# Designing an antibody Fv against a DUF1573 domain-containing protein

The target is a DUF1573 domain-containing protein from Peterkaempfera; the sequence may be one domain of it.

Target: MQGRGNAVKDVELSGVPEDTAHGHPAATVKITNHTDRSASYAVQVDFEDSSGKTVETTVTALRNLGPGQTATLLTFGEKPAAAPTTPKIAKAQRD

Starting Fv, heavy chain (H:) then light chain (L:), each numbered sequentially: VH: QVQLVQSGAEVKKPGSSVKVSCKVSGGFVRALDVNWVRQAPGQGLEWMGRIEFYYGMANYAQKFQGRVTITADESTSTAYMELSSLRSEDTAVYYCARPPTGLVPDIWGQGTMVTVSS VL: DIQMTQSPSSLSASVGDRVTITCQASQDVDDDVNWYQHKPGKAPNLLISDASKLQTGVPSRFSGSGSGTHFTFTISSLQPEDIATYYCQHYDIGLGSTFGQGTKLEIK

In silico complex, binder last:
């Protein structure tokens, strides 16, 4: 396999409690390895405002997730957000 | 605004270890990755590894696996890079850096000179 | 690890010249390539991200293009302050990175 495979279908985003996010864009990144081999994951999350404009982008990564296993990671934007943002998967790669 | 301030220059003997600190100020450290890059005299830039503050999870370049340890302390907003079994070819300027994430600009520490000599 | 091979290793050009530097990746890296400027005594400075995305505050004479394995960095009209060593860098989103060996640019 040349390079990393597209892994968007292995990734699910959800929210983060405010007492953890402290007013910053934040998302819970749930990764399930649907393959039969251990894999490492990298996920880029874009945080969009109400108009669909990206106001911040984050990257998180996980090494050596076993076959069929699920892991949960939190990712945080560096700048506080004046209004709620919606996280979107911009890119997800598995290798 | 985010700033990265590194510990001062060090002179080390072969076979010893060095630990360089990188203090982050003015930012939300849960959101930050810190990367370590070095440059030996007359050589190019060399990526060593990175760490994220929230989980403390690190990744290393294959060349340094087994000799480098990168850690982070969220309570002091400080990342550390420790390189063991030093050799003369480890003489270099060591940088910590926060890579850009979307609209957030690239930021580098001032560099730390580590000299390894007998 | 992915290898990044830069060409040329050094380059001497006059103010106003168009300067081109190339970088070859050992395998397909999509557009995950950055370009840095590094001046003596200073930290590296990111100019281009994701092959072609000009960073805020970077003059428009700098540009980048490419995808897959072949990448090009261009200075459309060389200025005296552009004396530096330039590096391409592949990054693996959150997992790792490799720099090219660098191109030393001098002004004649």

Every structure and every outcome here is computed, not measured: binding is judged from predicted complexes and how confident their interfaces look.

## H:Y55→L / H:N59→L / L:L95→I

This variant changes two residues in CDR-H2 and one in CDR-L3, and its predicted affinity is lower than the starting design's. In the start, H:Y55 packs against the target's L73 and L74 and hydrogen-bonds to the backbone of L74. H:N59 only grazes the target's R63, while L:L95 sits on A42 and A61. (Residues without a prefix are always the target's.) The variant's interface isn't predicted confidently enough to read its new contacts. One plausible factor is that leucine at H:55 can't make tyrosine's side-chain hydrogen bond, but three mutations moved together. The starting design is carried forward.

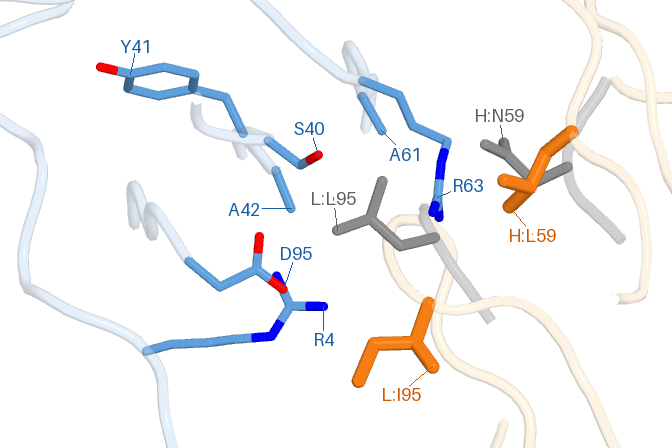
L:L95→I and H:N59→L near the target's A42, A61 and R63, with the old side chain gray, the new one orange and the target's residues blue. In every panel, a dashed line is a polar contact in that particular model; the text goes by what most predictions agree on, which may be fewer bonds.

## H:Y55→L / H:G102→A

Here the H:55 mutation returns, paired with a small change in CDR-H3, and predicted affinity is essentially unchanged. H:L55 keeps its packing on L73 but loses L74, including the hydrogen bond to its backbone. H:G102 had only brushed T57, and H:A102 has no steady contact at all. Elsewhere, H:Y54 picks up T20 and L:L95 picks up R63, while H:L103 lets go of V55. These gains may offset the losses. The starting design remains the best design so far.

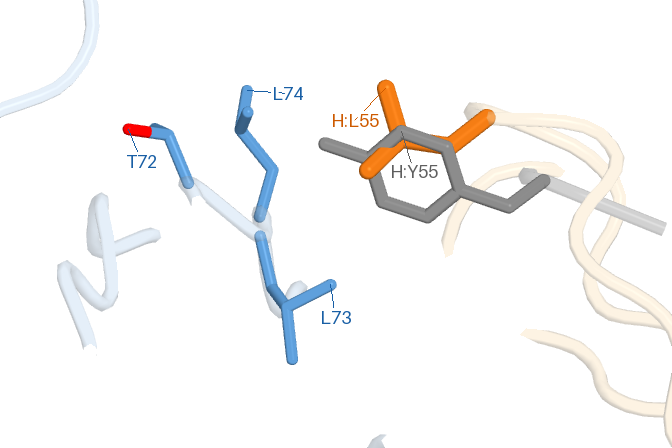
H:Y55→L beside the target's T72, L73 and L74.

## H:G102→K / L:L95→M

This variant puts a long, charged side chain in CDR-H3 and a flexible, greasy one in CDR-L3. Predicted affinity is higher. H:K102 now packs on Q44 and T57, where glycine had no side chain to offer. L:M95 swaps the old contacts with A42 and A61 for packing on R63. The extra reach of lysine probably helps make the new CDR-H3 contacts, though the pair was tested together and neither mutation can claim the gain. Both are carried forward in the new best design so far.

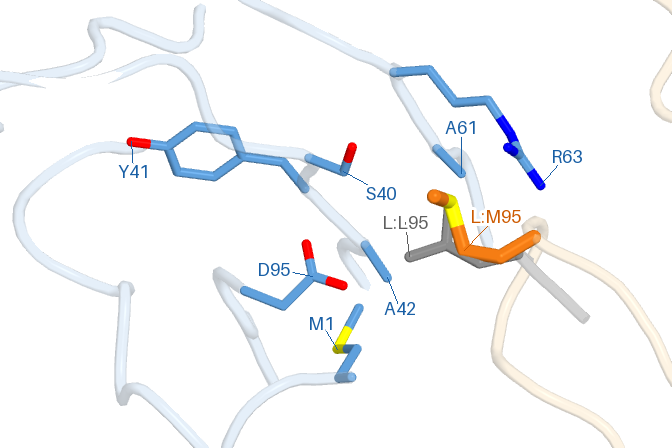
L:L95→M near the target's A42, A61 and R63.

## H:F28→Y / H:Y55→M / L:M95→F

This variant has one mutation in each of CDR-H1, CDR-H2 and CDR-L3, and its predicted affinity is much higher. H:F28 already packed on H22, H24 and F76. H:Y28 keeps all three and adds hydrogen bonds to H22 and to the backbone of T20 and A21. H:M55 gives up the hydrogen bond to L74's backbone but packs on both L73 and L74. The broadest change is at L:95, where phenylalanine reaches R4, S40, Y41, A42, Q93 and D95 in place of R63 alone. Nearby, the unchanged H:E52 gains hydrogen bonds to T60 and to the backbone of A61.

A likely reason is that tyrosine's hydroxyl adds polar contacts without giving up the aromatic ring, while phenylalanine offers more surface than methionine. The variant doesn't separate the three contributions. All three are carried forward.

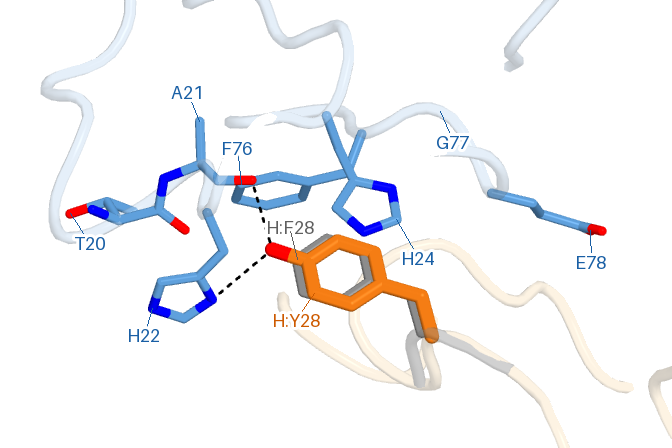
H:F28→Y among the target's T20, A21, H22, H24 and F76.

## H:R30→E / H:L32→M / L:G94→M

Two CDR-H1 mutations and one in CDR-L3 give a much lower predicted affinity. H:R30 hydrogen-bonds to the backbone of T20 and packs on F76; H:E30 keeps only the packing. H:M32 merely grazes E78, which H:L32 had packed against. H:Y28 also loses its hydrogen bonds to H22 and T20. L:M94, by contrast, gains packing on Y41, A42 and Q93, and its own backbone hydrogen-bonds to R63. Those additions don't rescue the variant. Reversing the charge at H:30 may contribute, but the test doesn't isolate it. The best design so far keeps its original residues.

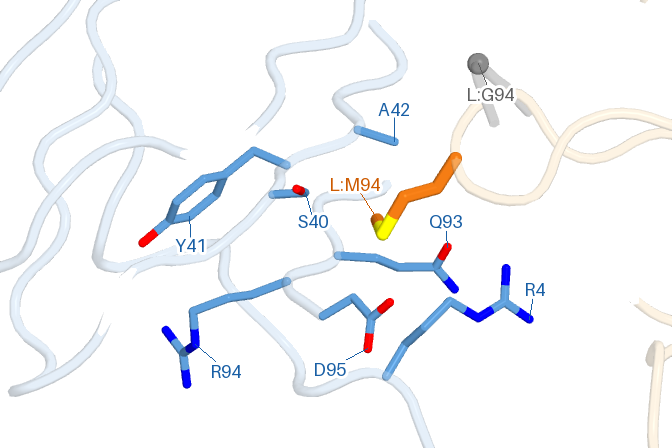
L:G94→M near the target's Y41, A42 and Q93, with the old binder laid onto the new pose.

## H:E52→F / L:F95→L

This variant trades a charged CDR-H2 residue for an aromatic one and returns L:95 to the leucine of the starting design. Predicted affinity is much lower. H:F52 packs on V59, T60 and A61, but the hydrogen bonds H:E52 made to T60 and the backbone of A61 are gone. L:L95 touches only R4 and A42, losing S40, Y41, Q93 and D95. The likely cost is lost polar contact on one side and lost aromatic surface on the other, in proportions this pair can't reveal. Neither mutation is kept.

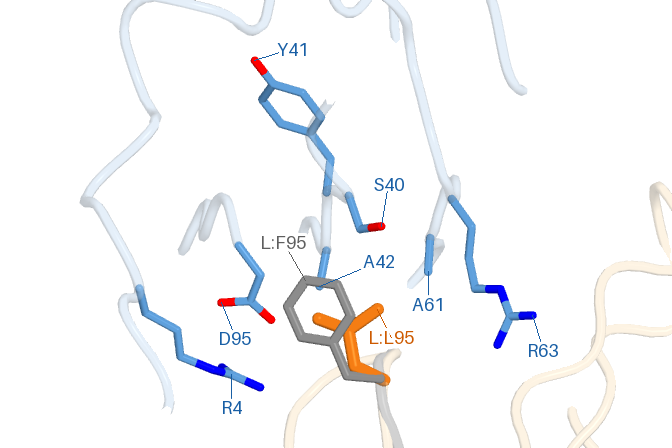
L:F95→L near the target's R4, S40, Y41, A42 and D95.

## H:Y54→V / L:F95→Y

A smaller CDR-H2 side chain is combined with a hydroxyl added to the ring at L:95, and predicted affinity is much lower. H:V54 still packs on L74 and F76, as H:Y54 did. L:Y95 gains hydrogen bonds to the backbone of S40 and A42 but loses R4 and Q93. Meanwhile H:Y28 loses its hydrogen bonds to H22 and to the backbone of T20. The direct contacts don't fully explain so large a drop, and the two mutations can't be told apart. The best design so far is unchanged.

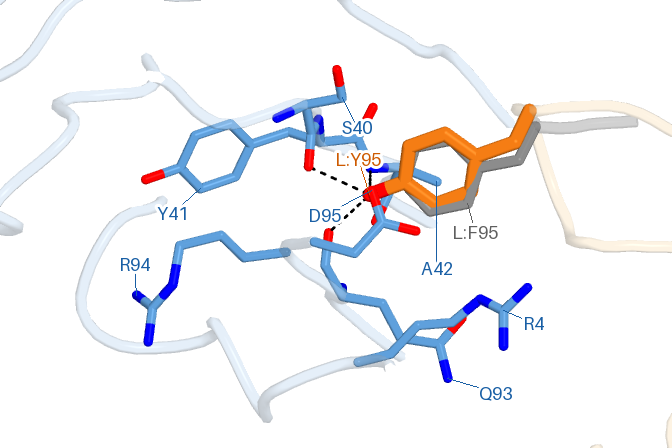
L:F95→Y near the target's R4, S40, Y41, A42, Q93 and D95.

## H:M55→G / L:I93→V / L:F95→Y

Tyrosine appears at L:95 again, now with two side chains trimmed elsewhere. Predicted affinity is lower. H:G55 has no steady contact, so the packing on L73 and L74 disappears. L:V93 holds V59 but drops K91. L:Y95 retains R4, S40, Y41, A42 and D95, and gains hydrogen bonds to the backbone of S40 and Y41. H:L103 also loses T54 and V55. Loss of greasy surface at H:55 is a reasonable suspect, since glycine has no side chain to pack, but it is one of three changes. None is adopted.

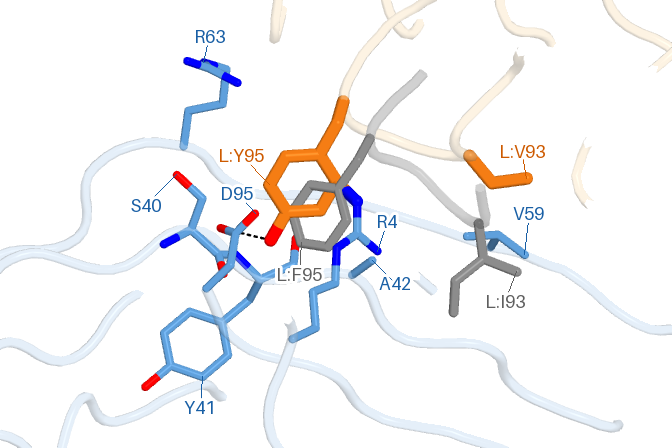
L:F95→Y and L:I93→V near the target's S40, Y41, A42, V59 and D95.

## H:R30→N / L:F95→D

This variant shortens the CDR-H1 arginine and puts a negative charge at L:95. Predicted affinity is much lower, and the complex has no confidently placed interface. The contacts at stake are H:R30's with T20 and F76, and L:F95's broad packing from R4 to D95. Aspartate is small and charged, so it probably can't replace phenylalanine's greasy surface, and the target's own D95 is close by. Asparagine also lacks arginine's charge and length. Both original residues stay.

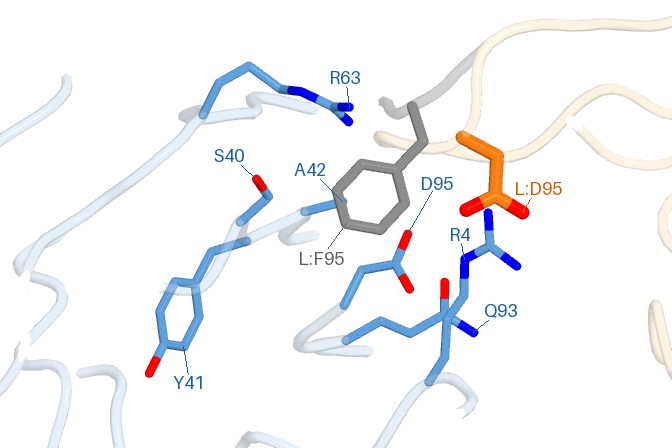
L:F95→D near the target's R4, S40, Y41, A42, Q93 and D95, with the variant laid onto the earlier design's pose.

## H:Y28→F / H:K102→Y / L:G94→E

Here H:28 returns to its starting phenylalanine, CDR-H3 receives an aromatic residue and CDR-L3 a negative charge. Predicted affinity is lower. H:F28 still packs on H22, H24 and F76, but every hydrogen bond made by H:Y28 is lost. H:Y102 packs on T57, where H:K102 had only skimmed Q44. L:E94 forms a salt bridge with R4, yet it also sits close to the like-charged D95. H:E52 loses its contact with A61 as well. The missing hydroxyl at H:28 may matter, though the other changes cloud the reading. The best design so far stands.

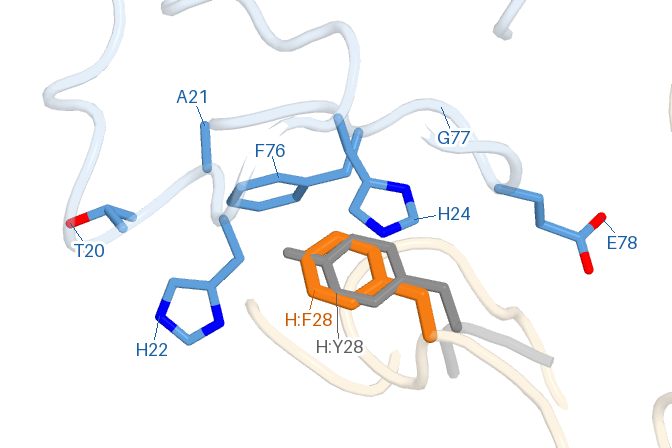
H:Y28→F among the target's T20, A21, H22, H24 and F76.

## H:L103→A / L:F95→S

Two greasy side chains, one in CDR-H3 and one in CDR-L3, become small. Predicted affinity is lower. H:L103 packs on T54, V55 and E56; H:A103 touches K79 instead. L:S95 abandons the whole set of contacts made by L:F95 and packs only on M1. The salt bridge between L:D32 and K91 is lost too. Reduced greasy surface at both positions is the likely explanation, without a way to divide the blame. Both mutations are dropped.

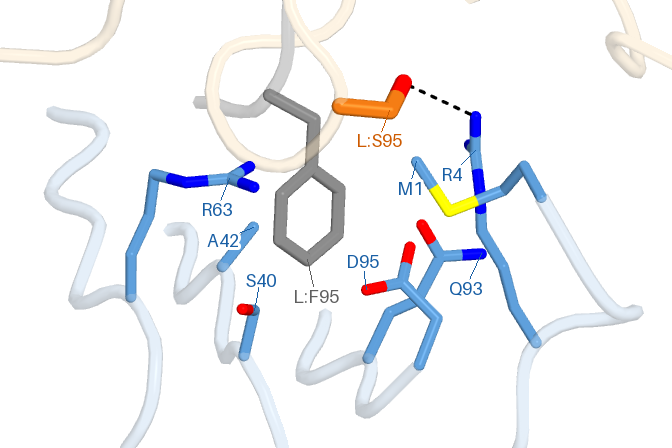
L:F95→S near the target's M1, R4, S40, A42, Q93 and D95.

## H:R30→Q / L:D32→W

One mutation removes a positive charge from CDR-H1, the other a negative charge from CDR-L1. Predicted affinity is much lower, again without a confident interface. H:R30 had its hydrogen bond to T20's backbone and its packing on F76, while L:D32 had a salt bridge with K91. Tryptophan is uncharged and cannot form that salt bridge. Glutamine is polar but shorter than arginine and uncharged. Either loss could contribute, and neither mutation is carried forward.

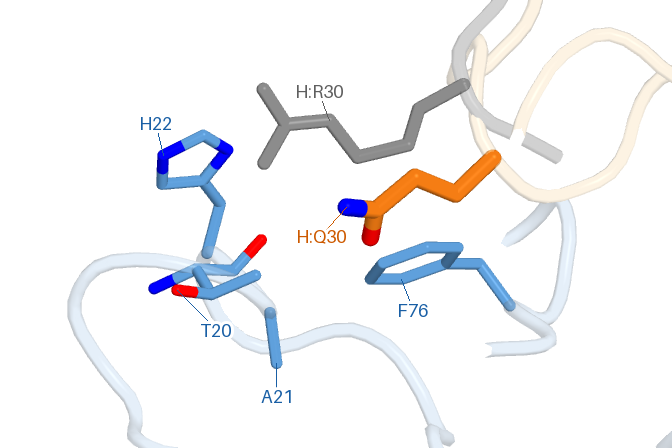
H:R30→Q near the target's T20, A21, H22 and F76, with the variant laid onto the earlier design's pose.

## H:Y28→M / H:R30→N / H:L103→F

This variant alters two CDR-H1 residues and enlarges one in CDR-H3. Predicted affinity is much lower, and the new contacts can't be read with confidence. Methionine at H:28 has neither tyrosine's ring nor its hydroxyl, so it can't reproduce the same mix of packing and hydrogen bonding around H22. Asparagine at H:30 again replaces the arginine that reaches T20 and F76. The effect of H:F103 is hidden by its partners. The best design so far is retained.

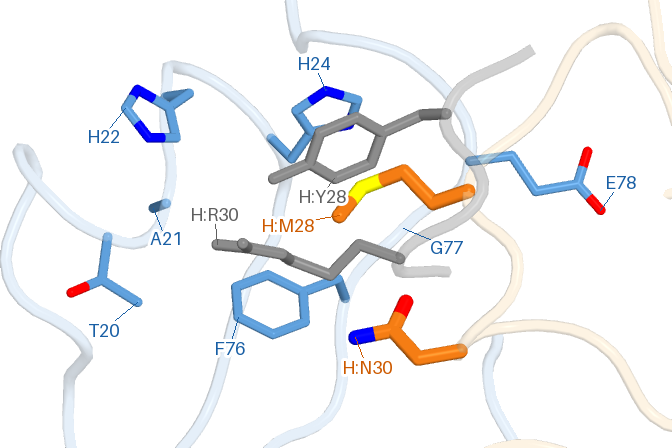
H:Y28→M and H:R30→N near the target's T20, A21, H22, H24 and F76.

## L:D32→V / L:D92→N / L:F95→W

Three light-chain mutations remove two negative charges and enlarge an aromatic ring. Predicted affinity is lower. L:V32 has no steady contact, ending the salt bridge with K91. L:N92 only grazes R4, A42 and Q93, where L:D92 had a salt bridge with R4. L:W95 keeps S40, Y41, A42, Q93 and D95 but loses R4. The loss of two salt bridges is a plausible cause, and the tryptophan can't be judged separately. All three original residues are kept.

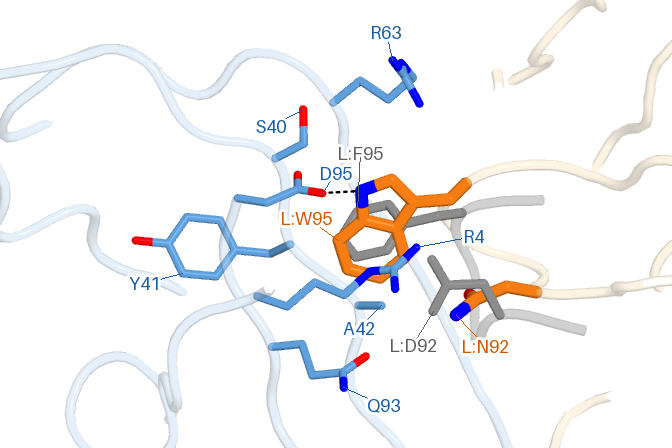
L:F95→W and L:D92→N near the target's R4, S40, Y41, A42, Q93 and D95.

## H:Y28→V / L:I93→V

A small, greasy residue replaces the CDR-H1 tyrosine, and L:93 loses a little bulk. Predicted affinity is much lower, with no confident interface. Valine has no ring to pack on H22, H24 and F76, and no hydroxyl for the hydrogen bonds to H22, T20 and A21. L:I93 packs on V59 and K91, and its trimming may add to the loss. The variant isn't adopted.

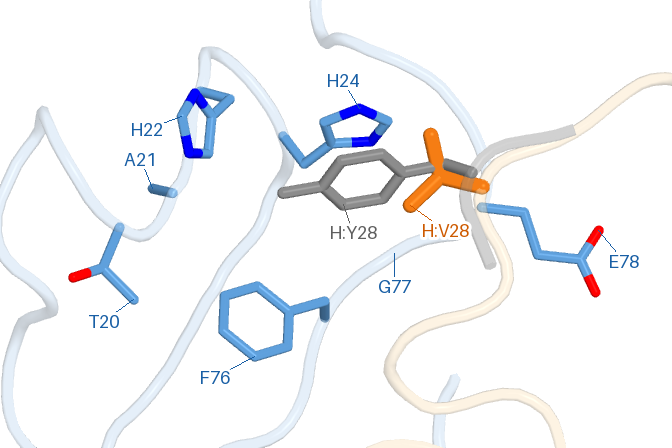
H:Y28→V among the target's T20, A21, H22, H24 and F76.

## The final design

The overall best is the variant that brought in H:Y28, H:M55 and L:F95 on top of H:K102. Its predicted affinity is much higher than the starting design's, and its modelled interface is confident.

Final Fv, heavy chain then light chain: VH: QVQLVQSGAEVKKPGSSVKVSCKVSGGYVRALDVNWVRQAPGQGLEWMGRIEFYMGMANYAQKFQGRVTITADESTSTAYMELSSLRSEDTAVYYCARPPTKLVPDIWGQGTMVTVSS VL: DIQMTQSPSSLSASVGDRVTITCQASQDVDDDVNWYQHKPGKAPNLLISDASKLQTGVPSRFSGSGSGTHFTFTISSLQPEDIATYYCQHYDIGFGSTFGQGTKLEIK

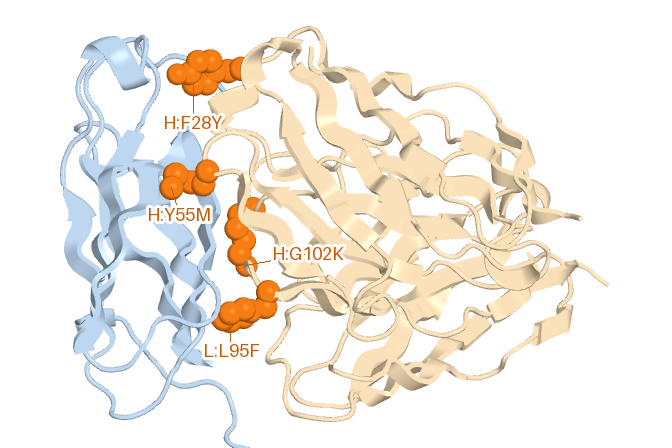
The whole final complex, with the target pale blue, the binder pale orange and the side chains that differ from the start shown as orange spheres.

## What this target wants from a binder

The predictions favor an aromatic residue with a hydroxyl at H:28, facing H22, H24 and F76. Tyrosine is in the best design, while every variant that replaces it with phenylalanine, methionine or valine falls, always alongside other mutations. Next to it, arginine at H:30 looks worth keeping: glutamate, asparagine and glutamine all appear in variants with much lower predicted affinity, though never alone.

In CDR-H2, H:55 calls for greasy surface against L73 and L74. Methionine is the best choice seen, leucine was roughly neutral in one early pairing, and glycine appears only in a losing variant. Keeping H:E52 preserves hydrogen bonds around T60 and A61. In CDR-H3, H:L103 covers T54, V55 and E56, and neither alanine nor phenylalanine turned up in a better design.

On the light chain, L:95 favors phenylalanine, which spreads across R4, S40, Y41, A42, Q93 and D95. Leucine, serine, aspartate, tyrosine and tryptophan all accompany losses there. Tyrosine and tryptophan retain much of the packing, so their partners may be responsible. Negative charges at L:32 and L:92 suit K91 and R4, and are best left in place.

What to avoid, then, is trading the arginine at H:30 for something shorter or negative, stripping greasy or aromatic surface from H:28, H:55 and L:95, or neutralizing the light-chain aspartates. Because nearly every lesson comes from combined mutations, single changes at these positions would be the clearest next test.